Engineer: The target is the ribosomal silencing factor RsfS from Acidobacteriota: MLAPEVLEPVRLTVAALLDKKAFQVVCIELSELTSFADSFVLCSAASDRQIGALVDEVQRRLRAGGWRPLHCEGEGSTGWVLLDYGDFIVHVFTEERRSYYALDSLWGDAPRLDLEALGVDPRDTAGRA

The starting design is a 63-residue minibinder: SLDEEGAEMFTAMARIYIRKLEERGRHLDEVERIKKELAEAAGNIDVPALFPIVKRLFQLMMQ

The predicted pose of the binder on its target:
Amino acid sequence: MLAPEVLEPVRLTVAALLDKKAFQVVCIELSELTSFADSFVLCSAASDRQIGALVDEVQRRLRAGGWRPLHCEGEGSTGWVLLDYGDFIVHVFTEERRSYYALDSLWGDAPRLDLEALGVDPRDTAGRA
Amino acid sequence: SLDEEGAEMFTAMARIYIRKLEERGRHLDEVERIKKELAEAAGNIDVPALFPIVKRLFQLMMQ
Repeated sequence: MLAPEVLEPVRLTVAALLDKKAFQVVCIELSELTSFADSFVLCSAASDRQIGALVDEVQRRLRAGGWRPLHCEGEGSTGWVLLDYGDFIVHVFTEERRSYYALDSLWGDAPRLDLEALGVDPRDTAGRA
Repeated sequence: SLDEEGAEMFTAMARIYIRKLEERGRHLDEVERIKKELAEAAGNIDVPALFPIVKRLFQLMMQ
């Protein structure tokens, strides 16, 4: 189903987010049945300022690999940012906004990818058991 | 109810999700109906109406 070329930039994104201390990092695979996956990468930031750091690091790593966003919405001062990379979307929210708007209910029970299956060291997968 | 910030956020999400559905050529009749609902809800800053619109678009993307 999923080619390594589609997963590689998602892996870099998750690594960048974790390195900059994002939490509640979740990858959602949108379409397993069509041989193509659109994926959502979601995370929480503790503050508006951390959103900026997260977004900057994601963009830096992806640009070094040859990926640039097609579209961006929001900004740190609004408490959320969306980066549209075409084959996947990155959502960065403050935890406060994620909870206030009940954003996780938008995605319901959509399948989550295992971060270890992405090849990312998950010493701090979102929420240790 | 949600505020104007939420209306802007949900409207932006909806627009991007619509673009992805249109690029894939899926659910186009329903997407056209949703676009009309989105325009009305966004114009009225109707956050309670925007949330289910975004959720429905996501559900279509999963189909």

What does the site look like?

Analyst: The target offers a hydrophobic surface, with F40, W80, L82 and I89 on strands and Y101, L103, L106 and W107 in helical segments. Its charged residues include D38, E73, D84 and R97. The binder covers the site with helices 1 and 3. Every structure here is predicted, and every binding outcome is computed from those structures rather than measured.

Engineer: What happens with M13F and Y17W in helix 1?

Analyst: The design is predicted to bind more weakly. F13 reaches more of the target than methionine does, including F40, L103 and W107. However, W17 keeps only target F40, losing tyrosine's packing on I89 and hydrogen bond to H91. The added bulk may not repay those losses. The starting design remains the current lead.

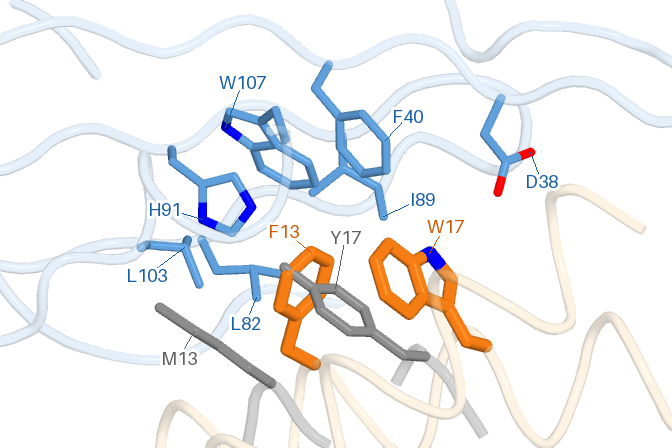
M13F and Y17W near target F40, I89, H91 and W107, with old side chains gray, new ones orange and target residues blue. The close-ups each come from a single predicted structure, whose polar contacts are dashed; a bond that most other predictions lack is treated as absent in the text.

Engineer: And A12N in helix 1 with F58R in helix 3?

Analyst: The calculation disfavors them. N12 adds a hydrogen bond to target E73. R58 gains a salt bridge to target D109 and a backbone hydrogen bond to L106, but gives up L30, F40 and A110. A charge may be costly in that nonpolar patch.

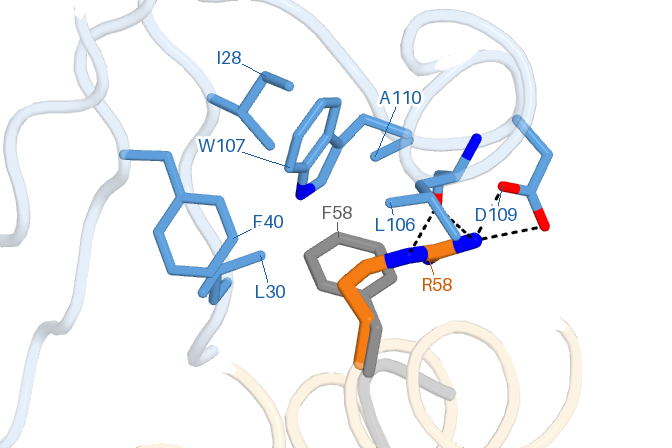
F58R among target L30, F40, L106, W107 and D109.

Engineer: How about M9V in helix 1 and M62S near the C-terminus?

Analyst: Together they are expected to hurt. Binder M9 spans target W80, F93, Y101 and L103, whereas the shorter valine reaches only W80. M62 rests on target L30 and A110, while serine just grazes L30. Either loss could matter.

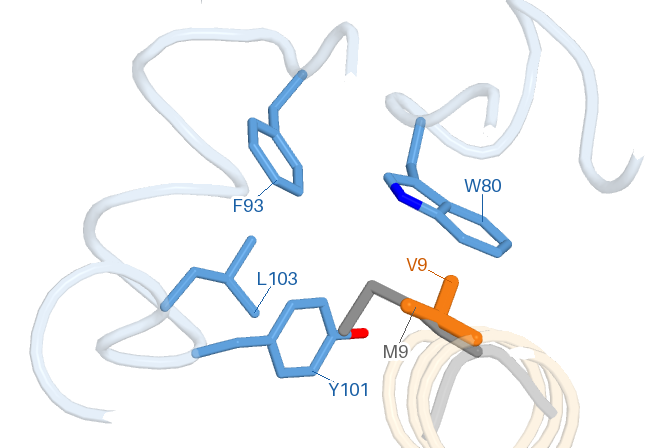
M9V with target W80, F93, Y101 and L103.

Engineer: What do R24Y, late in helix 1, and F58L do?

Analyst: Predicted affinity hardly moves. Y24 replaces the salt bridge to target D38 with a hydrogen bond and leans on F36. L58 leaves target L30 and A110 but sits against F40, L106 and W107, which may be enough. Neither swap is kept.

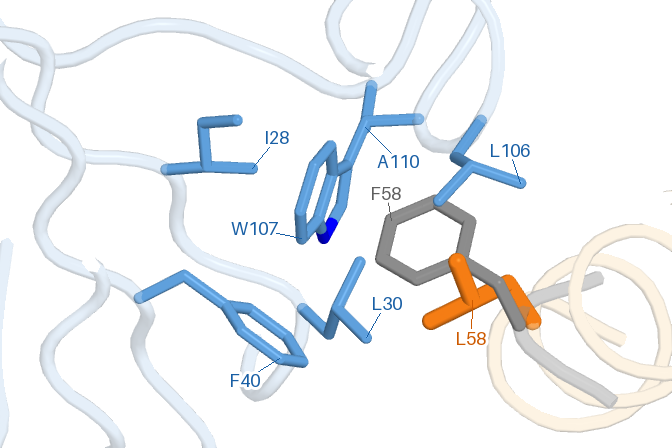
F58L beside target L30, F40, L106 and W107.

Engineer: What about F51A and K55N in helix 3?

Analyst: The calculation has no real preference. A51 nearly loses contact with target L106, and N55 hydrogen-bonds to the target backbone at L106 instead of S105. The ring at binder position 51 seems dispensable here.

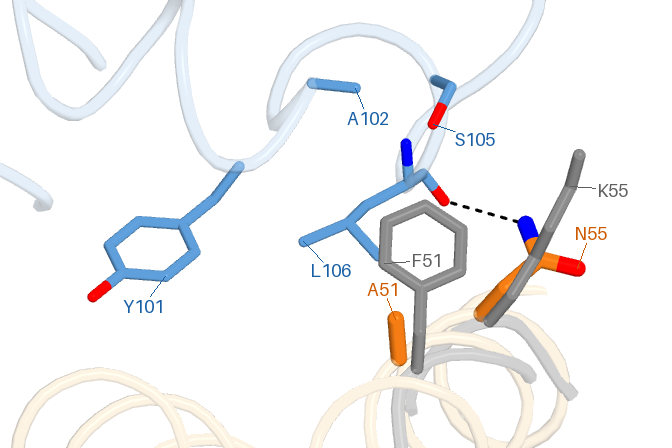
K55N and F51A alongside target S105 and L106.

Engineer: Suppose the swaps are R26K, in the loop after helix 1, and F51R?

Analyst: Binding is predicted to stay about the same. K26 newly meets target F36. R51 keeps target L106 and adds hydrogen bonds to S105 and the backbones of Y101 and A102. Binder M13 loses target H91 and F93, possibly offsetting those gains.

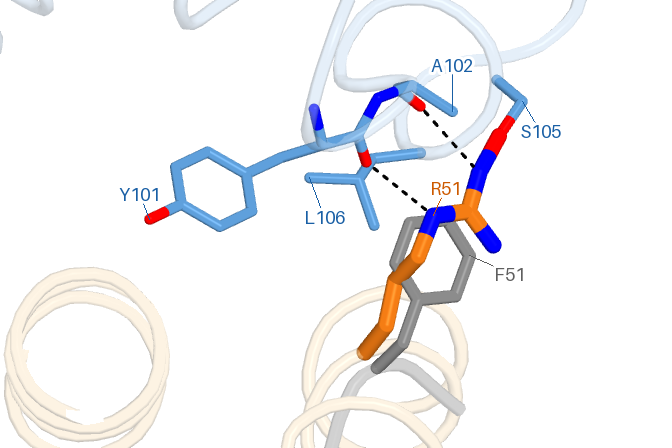
F51R with target Y101, A102, S105 and L106.

Engineer: How do E5L in helix 1 and V54I in helix 3 fare?

Analyst: They are expected to reduce affinity. L5 trades a salt bridge with target R97 for packing on T78. I54 touches target L106 as valine does, but binder K55 loses its hydrogen bond to target S105. This design cannot separate the two effects.

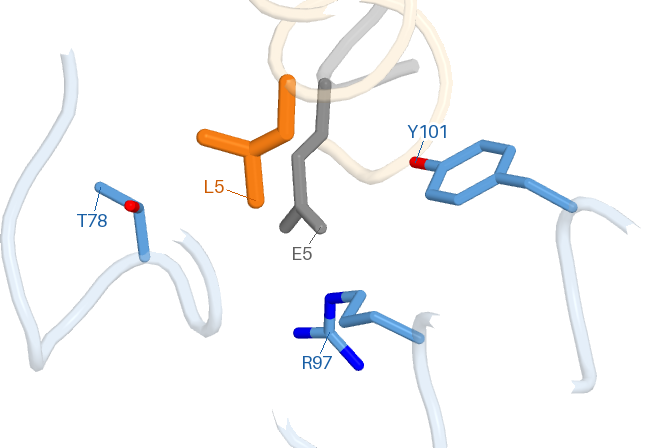
E5L near target T78, R97 and Y101.

Engineer: And R24F with F58N?

Analyst: Little change is expected. F24 lies on target F36 without the D38 salt bridge. N58 exchanges the ring's packing for a hydrogen bond to the backbone of target L106. The contacts do not explain why so much loss is tolerated.

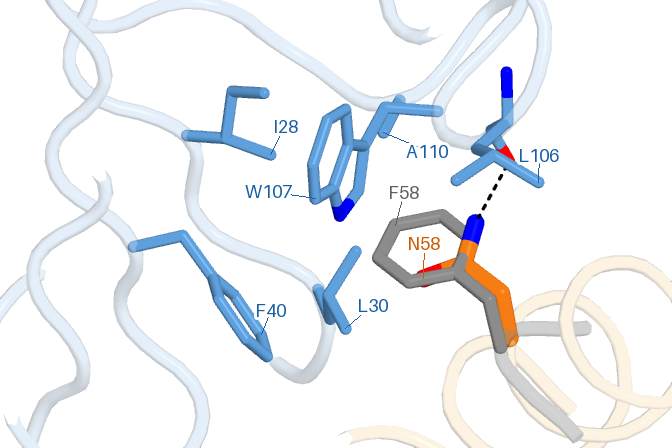
F58N amid target L30, F40, L106 and W107.

Engineer: What if F58V comes with M62I?

Analyst: The pair is about neutral in the calculation. V58 retains only target W107, and I62 only target A110. Binder M13 now reaches W107 on the target, which may compensate. The current lead is still the starting design.

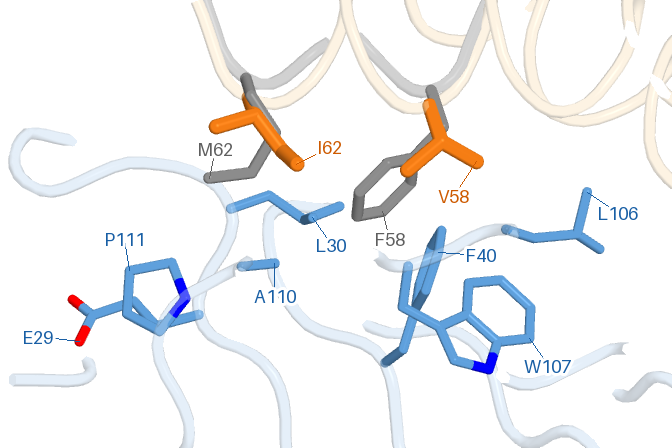
F58V and M62I with target L30, F40, W107 and A110.

Engineer: How about R19M in helix 1 and D29E in helix 2?

Analyst: This design is predicted to bind more tightly and becomes the current lead. R19 has no steady target partner, whereas M19 rests against target H71. Binder position 29 makes no lasting contact before or after. The new packing could help, as could glutamate's greater helix propensity, but neither is isolated.

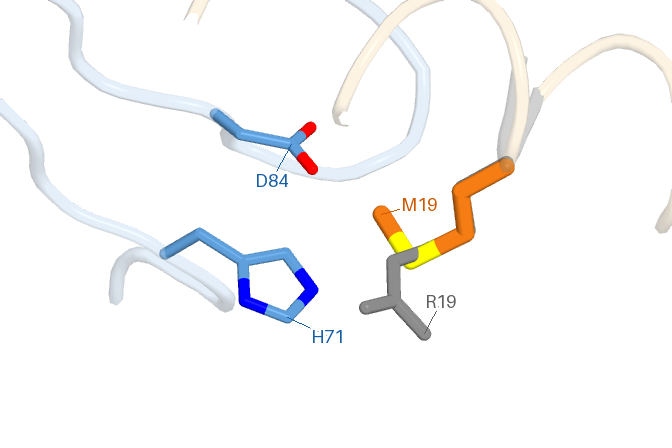
R19M beside target H71 and D84.

Engineer: From that lead, what do M13A and V54I do?

Analyst: They are disfavored by the calculation. Methionine reaches target H91 and F93, while alanine only brushes L82, probably leaving a gap mid-interface. I54 still meets target L106. V54I also appears in an earlier disfavored design, so it may share the blame.

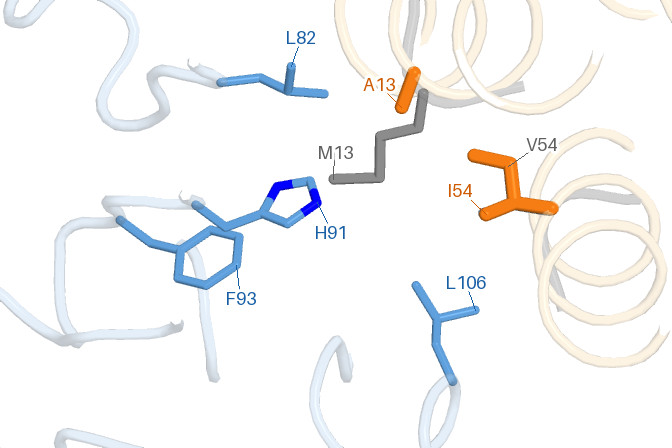
M13A and V54I with target L82, H91, F93 and L106.

Engineer: And E5L paired with F58L?

Analyst: Predicted binding is about level with the current lead. L5 again exchanges target R97 for T78, and L58 shifts from target L30 and A110 toward L106. The salt bridge therefore looks nonessential, which adds to the suspicion on V54I.

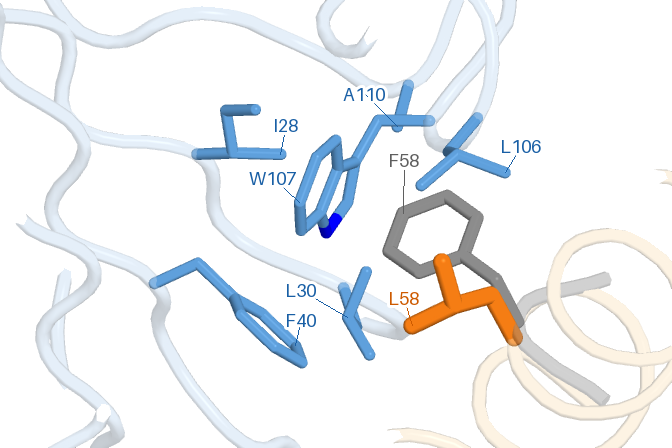
F58L among target F40, L106, W107 and A110.

Engineer: What comes of F10Y and I16A in helix 1?

Analyst: Weaker binding is predicted. Y10 gains a hydrogen bond to the backbone of target Y101 but loses L103. A16 keeps target L82 and loses H71. The new bond may not cover the lost packing.

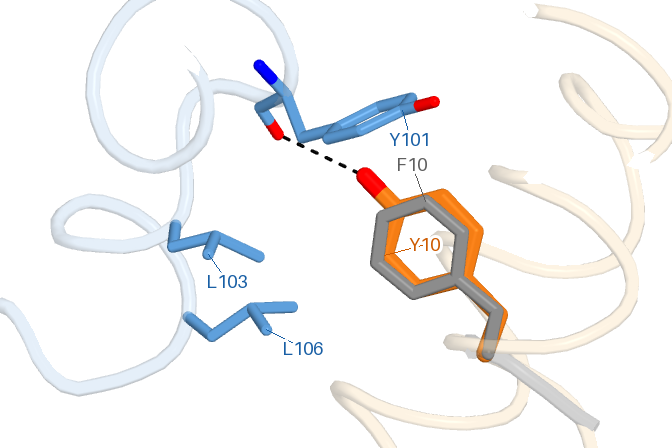
F10Y near target Y101, L103 and L106.

Engineer: What about E5S with R24E?

Analyst: These swaps are expected to hurt. S5 loses the bridge to target R97 and only skims T78 and Y101. Binder R24 merely grazes target F36 in this lead, and E24 has no steady contact. Since other swaps at both positions are tolerated, repulsion between E24 and target D38 or D87 is plausible, though unproven.

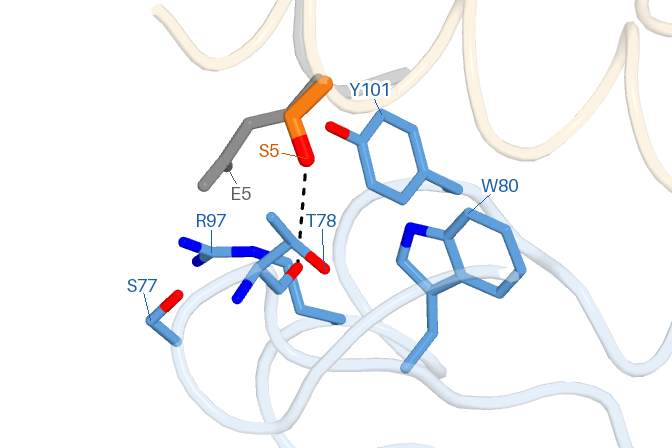
E5S with target T78, R97 and Y101.

Engineer: And E5D with F10M?

Analyst: Affinity is expected to hold roughly steady. D5 preserves the bridge to target R97 and adds T78, while M10 keeps target Y101 but not L103. Losing L103 at this position is apparently tolerable. The current lead stands.

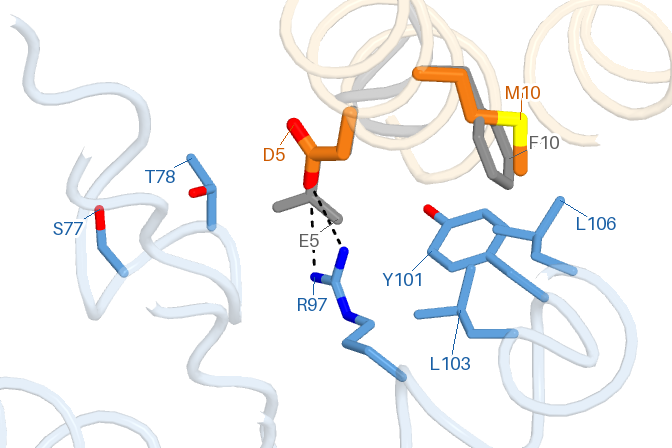
E5D and F10M beside target T78, R97, Y101 and L103.

Engineer: How do M19R and M62G fare?

Analyst: The calculation favors them, making this the current lead. The restored R19 trades packing on target H71 for a salt bridge with D84. G62 gives up methionine's packing on target L30 and A110, only brushing L30, L33 and T34. Binder M9 also shifts from target Y101 and L103 toward E73 and G74. The bridge or a slight reseating could be responsible.

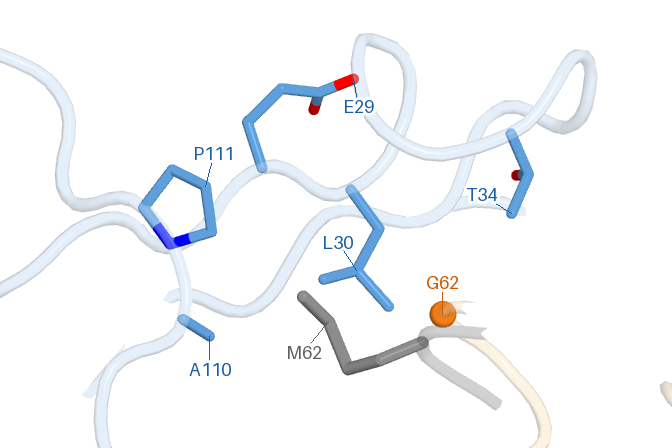
M62G near target L30, T34 and A110.

Engineer: What happens with L2V and M9W in helix 1?

Analyst: That design is predicted to bind far more weakly. V2 keeps target Y100 and Y101 but loses R97. M9 lies along target E73, G74, W80, V81 and L82, whereas W9 meets only W80. The rigid indole probably cannot follow that surface, though L2V may contribute.

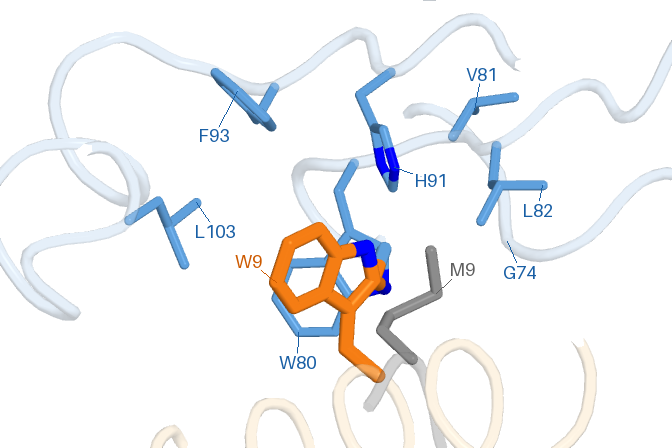
M9W among target G74, W80, V81 and L82.

Engineer: And E8T in helix 1 with Q59E in helix 3?

Analyst: No clear change is predicted, so neither is kept. T8 packs against target E73 and removes a close pairing of negative charges. Binder position 59 stays out of steady contact, while K55 loses its packing on target L106, perhaps cancelling the relief.

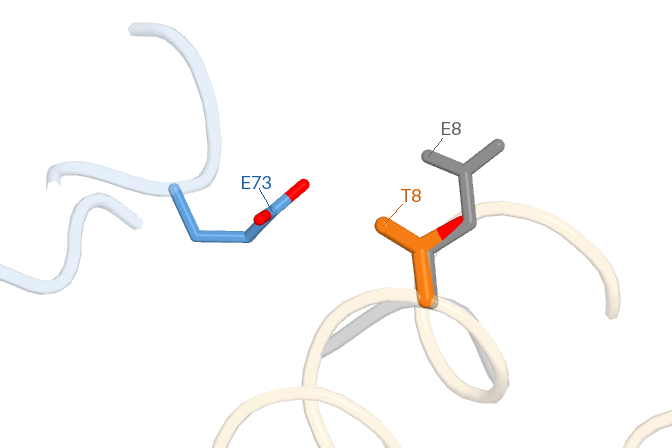
E8T next to target E73.

Engineer: Which design is best overall?

Analyst: The one carrying D29E and M62G, with position 19 back to arginine. It is predicted to bind far more tightly than the start, and its modelled interface is confident: SLDEEGAEMFTAMARIYIRKLEERGRHLEEVERIKKELAEAAGNIDVPALFPIVKRLFQLMGQ

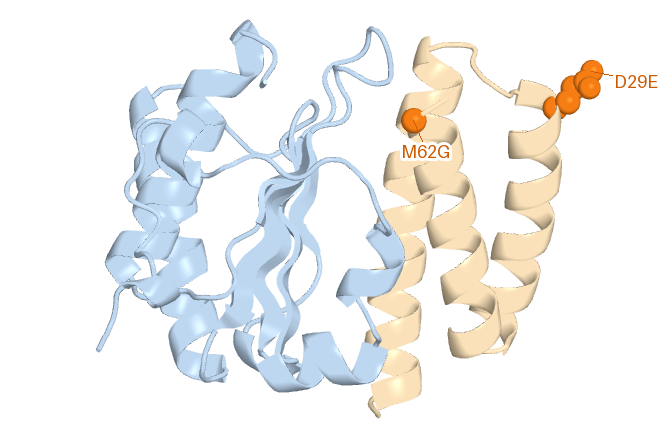
The final complex, with the target pale blue, the binder pale orange and side chains that differ from the start as orange spheres.

Engineer: So what does this target want from a binder?

Analyst: The predictions favor a hydrophobic face on helix 1. It has flexible methionines at 9 and 13 over target W80 and its neighbors, supported by nonpolar L2, F10 and I16 and hydrogen-bonding Y17. In the best design, binder R19, K20 and R24 pair with target D84 and D38. On helix 3, V54 against target L106 looks worth keeping, while 51 and 58 tolerate variety and 62 needs no side chain.

The predictions disfavor designs that shrink M9 or M13 or make them aromatic, and those with alanine at 16, an acid at 24, isoleucine at 54 or arginine at 58. All swaps come in pairs, so each positional preference is an inference.